A protein surface made largely of loops poses an awkward chemical problem. Greasy side chains lie among acidic ones and exposed backbone groups, so a binder has to cover the former without depriving the latter of hydrogen bonds. Such a site, with strands alongside its loops, was the subject of this design run against a peptidase inhibitor I78 family protein from Stutzerimonas. Every structure and binding effect described here was computed, and nothing was measured.

Target sequence: MLIATCLLAGCSSPSPKTGTEAAASQPRPESCDTAPVQKLVGTPGSVELREQARERAGAQRARLIGPDDMVTLDYDSQRLNLWMDASGVVQRVNCG

The starting design, a minibinder of 64 residues: GYDEEDLREFFRFAARNREYQRQFRRFQDYVERAGFSSRRELRRAYRNFFEHNFLVYLYYKRRQ

Computed backbone of the complex, before any changes:
């Protein structure tokens, strides 16, 4: 049986054989980018911050996640997550 | 932060967790259909997927 750990460490395994030259006319599959939102880390979360961060990230969706919220393993390439600490301050962002 | 032991624990969790395995298969299907234009974009997609699930794992681990 092929080693299952290769599937879990997939960030180094995939070969780029699916690149499409027609990408200019189609939505990019990974439009969500955290780089433009890193400066918002350390700011209290709010509906206004969530929307500002969503726009900066190029994401279609965003959510604030509190320390006791229910979070599932579902992955959404167009969703920005803003993880808040117990004081309601954003401590981490990711796309997923 | 997190360390190498957190990563090892996550890999053990992922190897036994049916929901993670289901989400990974769904992600692979998405990658196949999306038609990524470059190796850089493909690596970023896998990094984002891994990071997301690892952050969810850490989120629940720290609550216990």
């Amino acid at each position: 049986m092929l080693i299952a750990t290769c599937l879990l460490a997939g960030c180094s395994s995939p070969s780029p054989k699916t690149g499409t030259e027609a990408a200019a006319s189609q939505p990019r599959p990974e439009s969500c980018d955290t780089a433009p939102v890193q400066k918002l880390v350390g700011t209290p979360g709010s509906v206004e911050l969530r929307e500002q961060a969503r726009e900066r990230a190029g994401a279609q969706r965003a959510r604030l996640i509190g320390p006791d919220d229910m979070v599932t393993l579902d992955y959404d390439s167009q969703r920005l997550n803003l993880w808040m600490d117990a004081s309601g301050v954003v401590q981490r962002v990711n796309c997923g | 932060g997190y360390d190498e032991e957190d990563l090892r624990e996550f890999f053990r969790f992922a190897a036994r967790n049916r929901e993670y395995q289901r989400q990974f298969r769904r992600f692979q299907d998405y990658v196949e259909r999306a038609g990524f234009s470059s190796r850089r974009e493909l690596r970023r997609a896998y990094r984002n997927f891994f990071e997301h699930n690892f952050l969810v794992y850490l989120y629940y681990k720290r609550r216990q």

The binder met the target with its second and third helices. Helix 2 lay against target P29 and the loop carrying L73 and Y75, while helix 3 ran from target Y75 past N94 to the loop around P67. A script chose the mutations, and each candidate was made from the current lead and compared with it.

The first candidate carried A34E, changing a helix 2 alanine that rested on target P29. Predicted binding stayed about the same, so the starting design remained the lead. The glutamate only grazed target Q26 and P29, apparently finding little use for its charge.

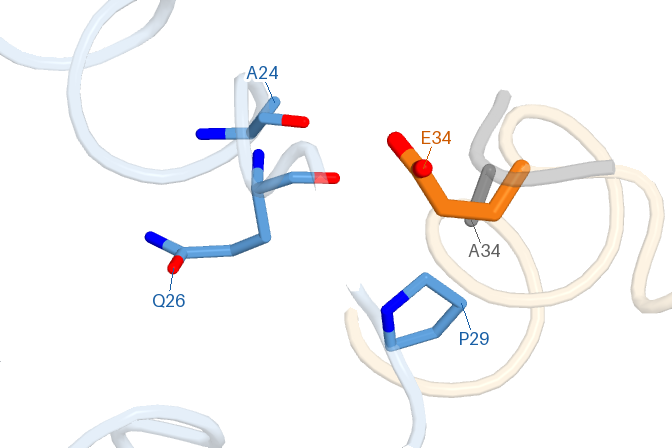
Binder mutation A34E, with the old side chain in gray, the new one in orange, and target A24, Q26 and P29 in blue. Dashes in these pictures mark polar contacts in a single prediction; the description keeps to bonds found in a majority of the models.

Next came Q23Y with V56M. Binder Q23, on helix 2, had touched target L73 and D74, and binder V56, on helix 3, had touched target V71 and L73. The pair was predicted to weaken binding and was dropped. The tyrosine hydrogen-bonded to the backbone of target Y75 and the methionine extended to target W83, but the binder shifted and its E19 lost target L73. The added bulk may have been hard to accommodate, though neither mutation was tested alone.

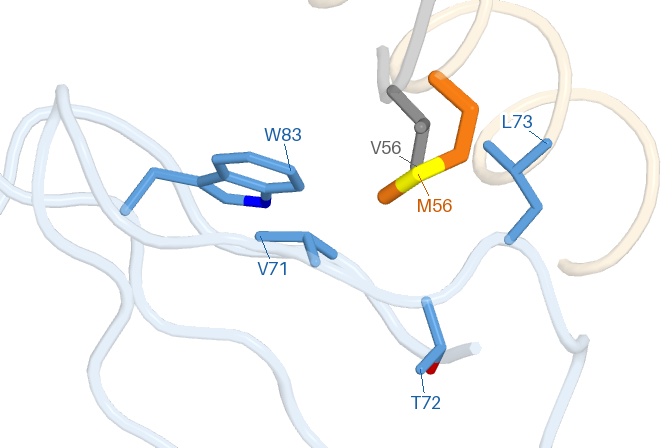
Binder mutation V56M beside target V71, T72, L73 and W83.

R39K exchanged one positive residue for another at a helix 3 position with no lasting target contact. It was expected to make little difference and was not kept. The lysine likewise found no regular partner.

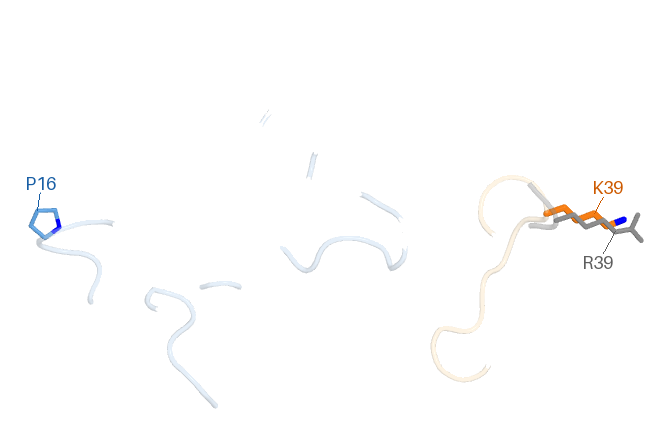
Binder mutation R39K with target P16.

A15L and N48I altered a helix 1 alanine outside the interface and a helix 3 asparagine that leaned on target Y75. Together they were expected to hurt, and the lead stood. The leucine stayed clear of the target, while the isoleucine touched target Y75 and C95. Losing the polar amide may have outweighed the extra packing, but a cost from A15L could not be excluded.

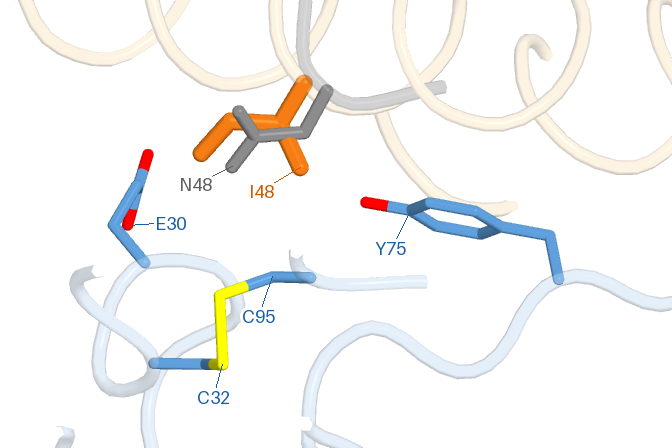
Binder mutation N48I among target E30, C32, Y75 and C95.

Another candidate combined A34E and N48D, at the binder positions touching target P29 and Y75 respectively. It was predicted to weaken binding and was discarded. Although the glutamate formed a salt bridge with target R28 and the aspartate still met target Y75, the binder moved and its F36 left target P29. Since A34E alone had been neutral, suspicion fell on N48D. Neither aspartate nor isoleucine has asparagine's side-chain hydrogen bond donor, which might explain both results.

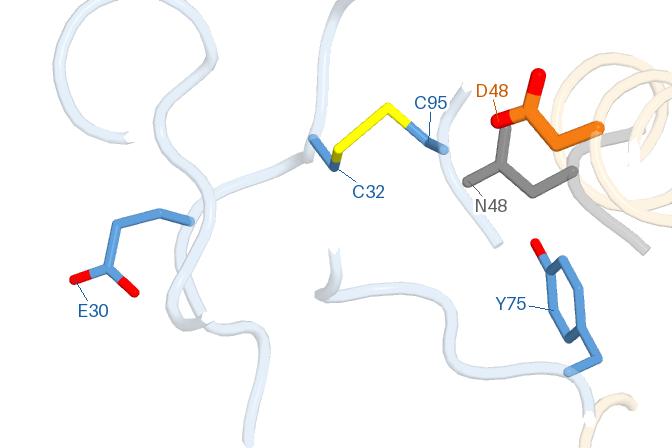
Binder mutation N48D with target E30, C32, Y75 and C95.

F36I and Y46K replaced a loop phenylalanine lying on target P29 and a helix 3 tyrosine with no regular target partner. The prediction hardly moved, and neither was retained. The isoleucine covered target P29 and E30 while the lysine stayed unengaged, suggesting that the binder's loop could manage without an aromatic ring.

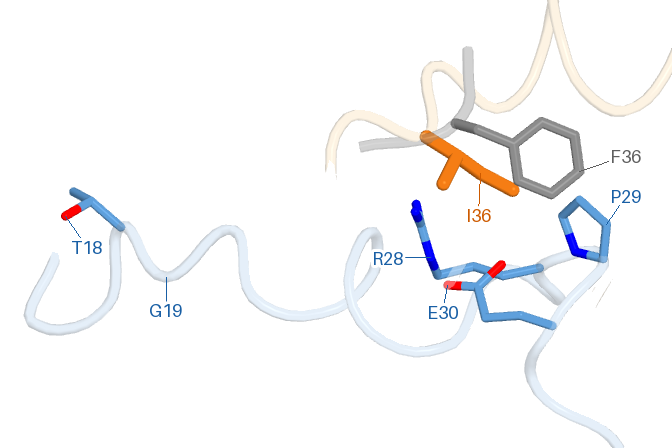
Binder mutation F36I near target R28, P29 and E30.

F11W was paired with H52V. Binder F11 sat off the interface on helix 1, whereas H52, on helix 3, nestled against target Y75 and G96 and hydrogen-bonded to target N94 and the D74 backbone. This candidate was expected to hurt binding and went no further. The tryptophan made no lasting contact, the valine kept only target G96, and the binder changed position. Removing histidine's reach and polar bonds seemed the likelier cause, although it was not isolated.

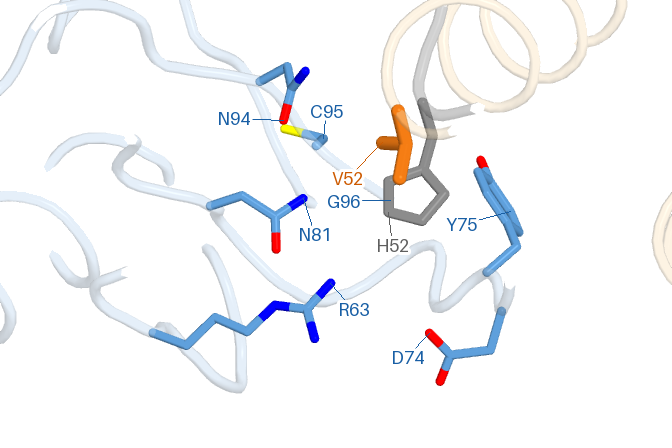
Binder mutation H52V amid target D74, Y75, N94 and G96.

F50S removed a helix 3 ring that had no consistent contact with the target. With predicted binding essentially unchanged, the lead stayed. The serine merely brushed target I3, as befitted a peripheral position.

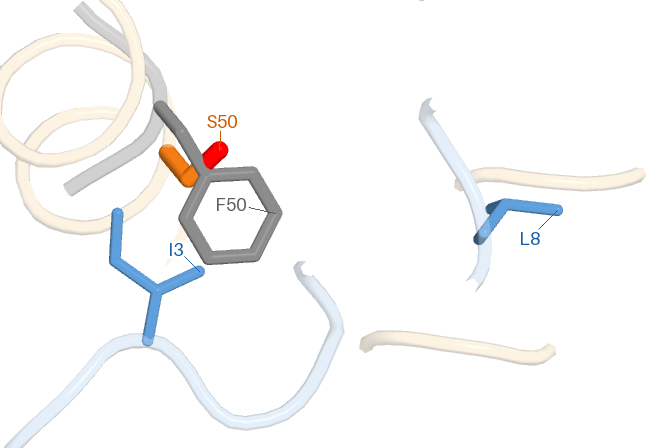
Binder mutation F50S with target I3 and L8.

F11I revisited the unengaged phenylalanine on helix 1. It was expected neither to help nor to hurt, and was set aside. The isoleucine also remained outside the interface.

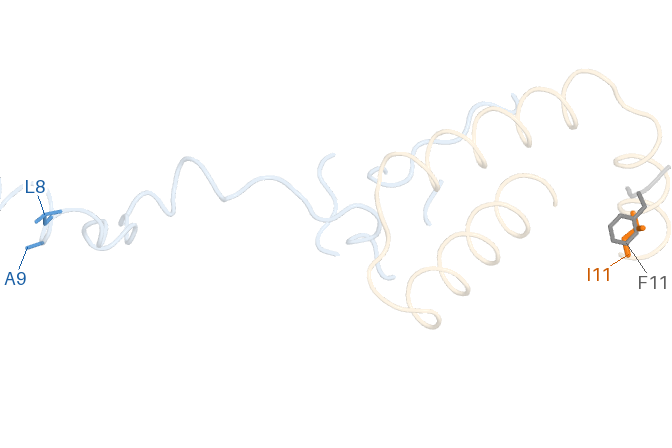
Binder mutation F11I with target L8 and A9.

Y46R and R63Q came together on helix 3. Binder Y46 had no stable target contact, while binder R63 lay against target D68 and hydrogen-bonded to the backbone of D68 and D69. The combination was predicted to strengthen binding and became the current lead. The glutamine bonded to the backbone of target P67, the new arginine found no partner, and binder N48 gained contact with target C95 and a bond to the C32 backbone. A shorter, neutral donor may have suited the target loop, but an indirect benefit from Y46R was also possible.

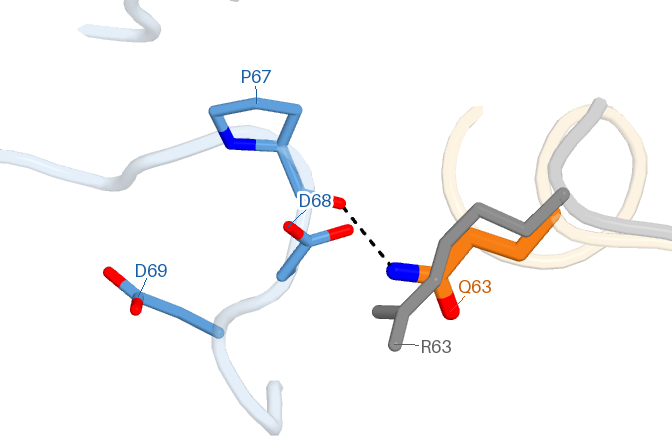
Binder mutation R63Q beside target P67, D68 and D69.

Q23S shortened a glutamine that, in this lead, touched target D74 and bonded to the backbone of L73 and Y75. Binding was predicted to be similar, so the glutamine stayed. Serine preserved the bond to target L73, and binder E19 formed one there too, perhaps making up for the lost reach.

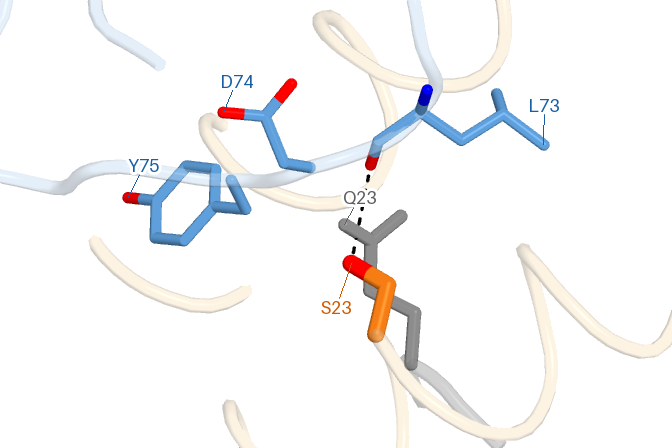
Binder mutation Q23S along target L73, D74 and Y75.

Y59H changed a helix 3 tyrosine that pressed against target I65, P67, V71 and W83 and bonded to the backbone of G66, P67 and D69. The mutation was expected to help, and it joined the current lead. Histidine retained target P67, V71 and W83 and the bond to D69. Nearby, binder L55 reached target W83 and binder Q63 bonded to the target D69 backbone. The smaller polar ring touched less, but it may have let its neighbors settle more comfortably.

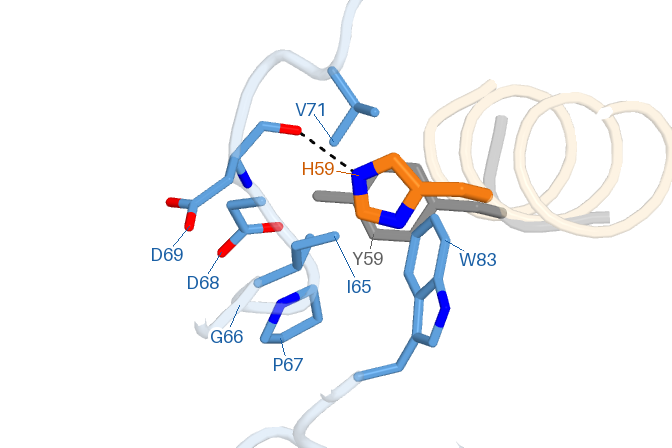
Binder mutation Y59H among target I65, P67, D69, V71 and W83.

Y30Q and H59I then replaced a helix 2 tyrosine resting on target P29 and that same histidine, with its contacts to target P67, D69, V71 and W83. They were predicted to weaken binding, leaving the lead unchanged. The glutamine kept target P29 and bonded to S77. The isoleucine held target V71 and W83 but lost P67 and D69, and binder Q63 lost its bond to target P67. Position 59 plausibly needed a ring that could also hydrogen-bond, though Y30Q may have shared the blame.

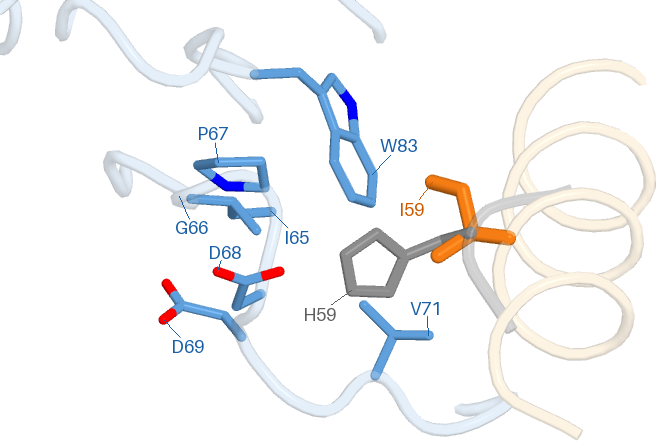
Binder mutation H59I with target P67, D69, V71 and W83.

Q23K put a charge where glutamine now bonded to the target L73 backbone and lay along L73, D74 and Y75. It was expected to hurt and was rejected. Lysine maintained the contacts with target L73 but gave up D74 and Y75, and binder V56 parted from target L73. Taken with the serine and tyrosine candidates, this suggested a preference for a neutral polar side chain of modest size.

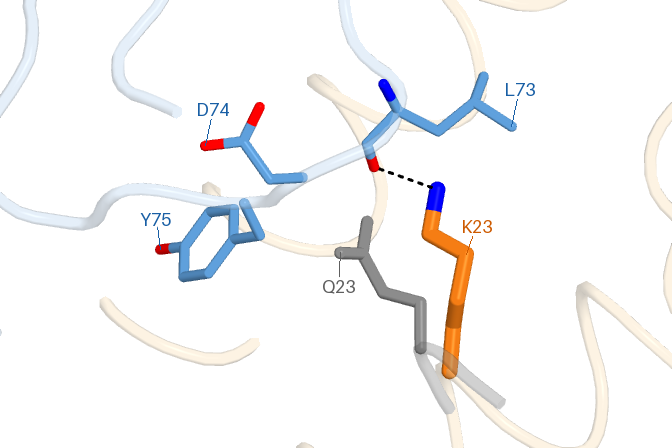
Binder mutation Q23K beside target L73, D74 and Y75.

Y60R replaced a helix 3 tyrosine that had touched target V71 at the start but had no dependable contact in the current lead. This was predicted to strengthen binding, and the arginine was carried forward. It hydrogen-bonded to the backbone of target V71, while binder A45 came to rest on target E30. The new bond was not necessarily the cause, since trading an idle aromatic ring for a flexible, water-friendly chain might itself have been useful.

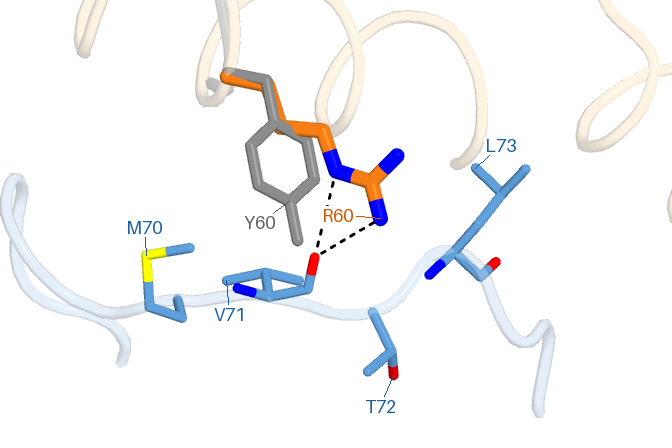
Binder mutation Y60R near target M70, V71, T72 and L73.

A34E returned in this new background, where the alanine had no persistent target contact. Little changed in predicted binding, and the alanine remained. The glutamate settled against target P29, a contact that apparently added little.

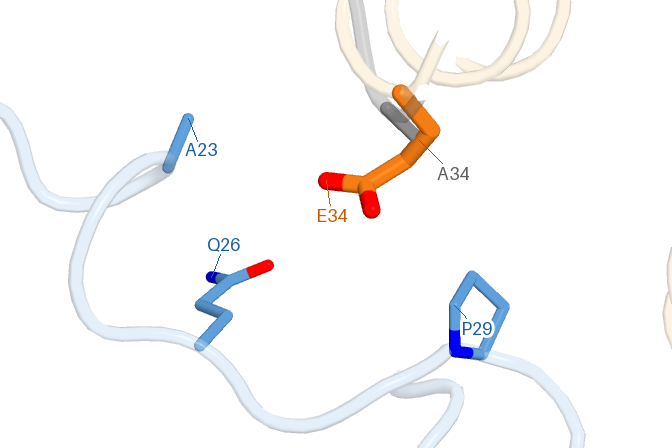
Binder mutation A34E with target A23, Q26 and P29.

H52Y enlarged the histidine that sat against target Y75 and G96 and now bonded to target N94 and the backbone of L73, D74 and G96. The candidate was expected to bind about as well as the lead and was not adopted. Tyrosine lay against target L73, Y75 and G96 and bonded instead to target R63 and the T72 backbone. Unlike valine, another polar ring seemed able to build a substitute network.

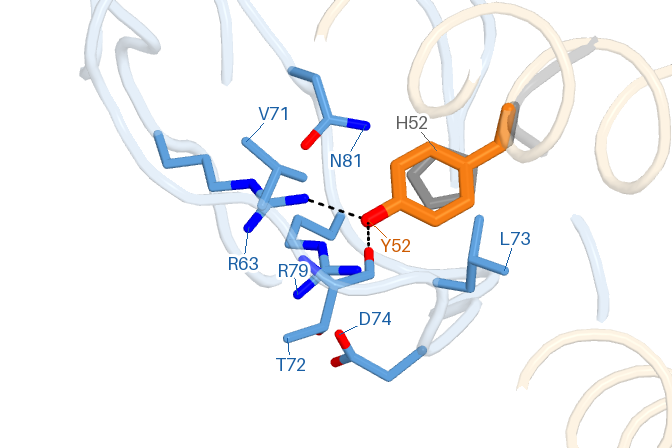
Binder mutation H52Y, with the old binder laid onto the new pose, near target R63, T72, L73 and D74.

R60E reversed the charge of the residue bonded to the target V71 backbone. No clear gain or loss in binding was predicted, so arginine stayed. The glutamate scarcely reached target V71, while binder Q23 regained contacts with target D74 and Y75. Those may have compensated, but the result suggested that neither arginine's charge nor its hydrogen bond was essential to its advantage over tyrosine.

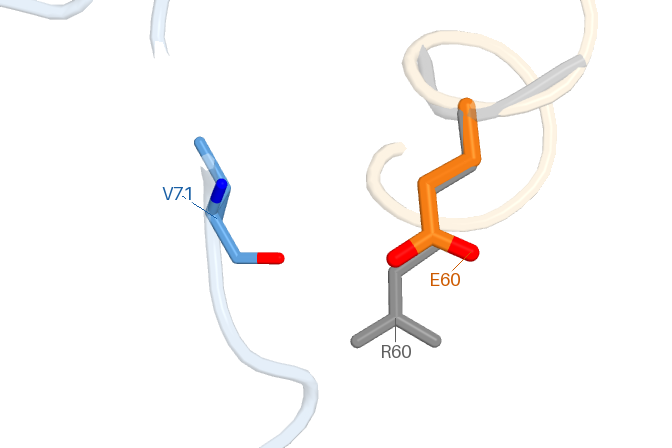
Binder mutation R60E, with the old binder laid onto the new pose, beside target V71.

F36I was tried alone, with the loop phenylalanine now lying on target E30. Its expected effect was neutral, and the lead held. Isoleucine touched target P29 instead, and new contacts elsewhere, including binder Y30 against target Y75, brought no evident benefit.

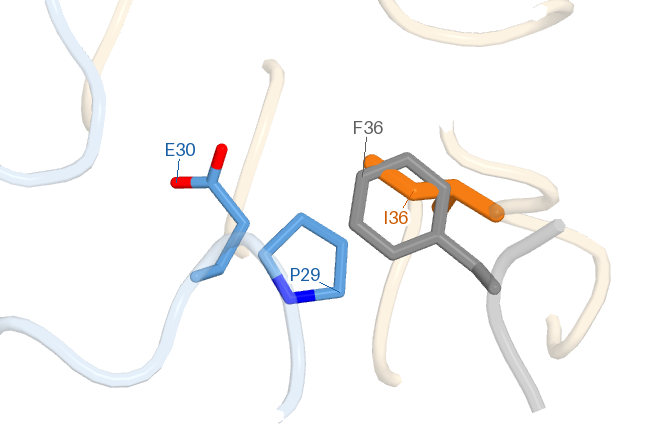
Binder mutation F36I with target P29 and E30.

The best design overall therefore carried Y46R, Y59H, Y60R and R63Q, all on helix 3. It was predicted to bind far better than the starting design, and its interface was modelled with confidence.

Final sequence: GYDEEDLREFFRFAARNREYQRQFRRFQDYVERAGFSSRRELRRARRNFFEHNFLVYLHRKRQQ

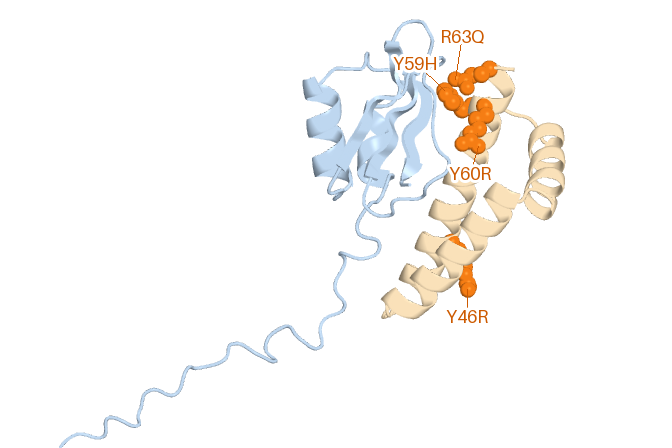
The whole final complex, with the target in pale blue, the binder in pale orange, and side chains that differ from the start as orange spheres.

The predictions favored a binder that covered the target's hydrophobic side chains while hydrogen-bonding to the loop backbone beside them. Binder aromatics F27 and F49 lay on target Y75, binder Y20 and V56 covered target L73, and binder L55 met the strands at target W83, R92 and N94. Polar rings suited the positions that did both jobs: histidine or tyrosine at binder position 52, and preferably histidine at 59. Neutral polar residues fitted around them, with glutamine or serine at binder position 23, asparagine at 48, and glutamine at 63, the last tested only alongside Y46R. Binder position 60 favored a flexible chain of either charge over tyrosine.

The predictions argued against lysine at binder position 23. Less certainly, because the mutations came in pairs, they also argued against extra bulk at 23 and 56, isoleucine or aspartate at 48, and branched hydrocarbon side chains in place of the polar rings at 52 and 59.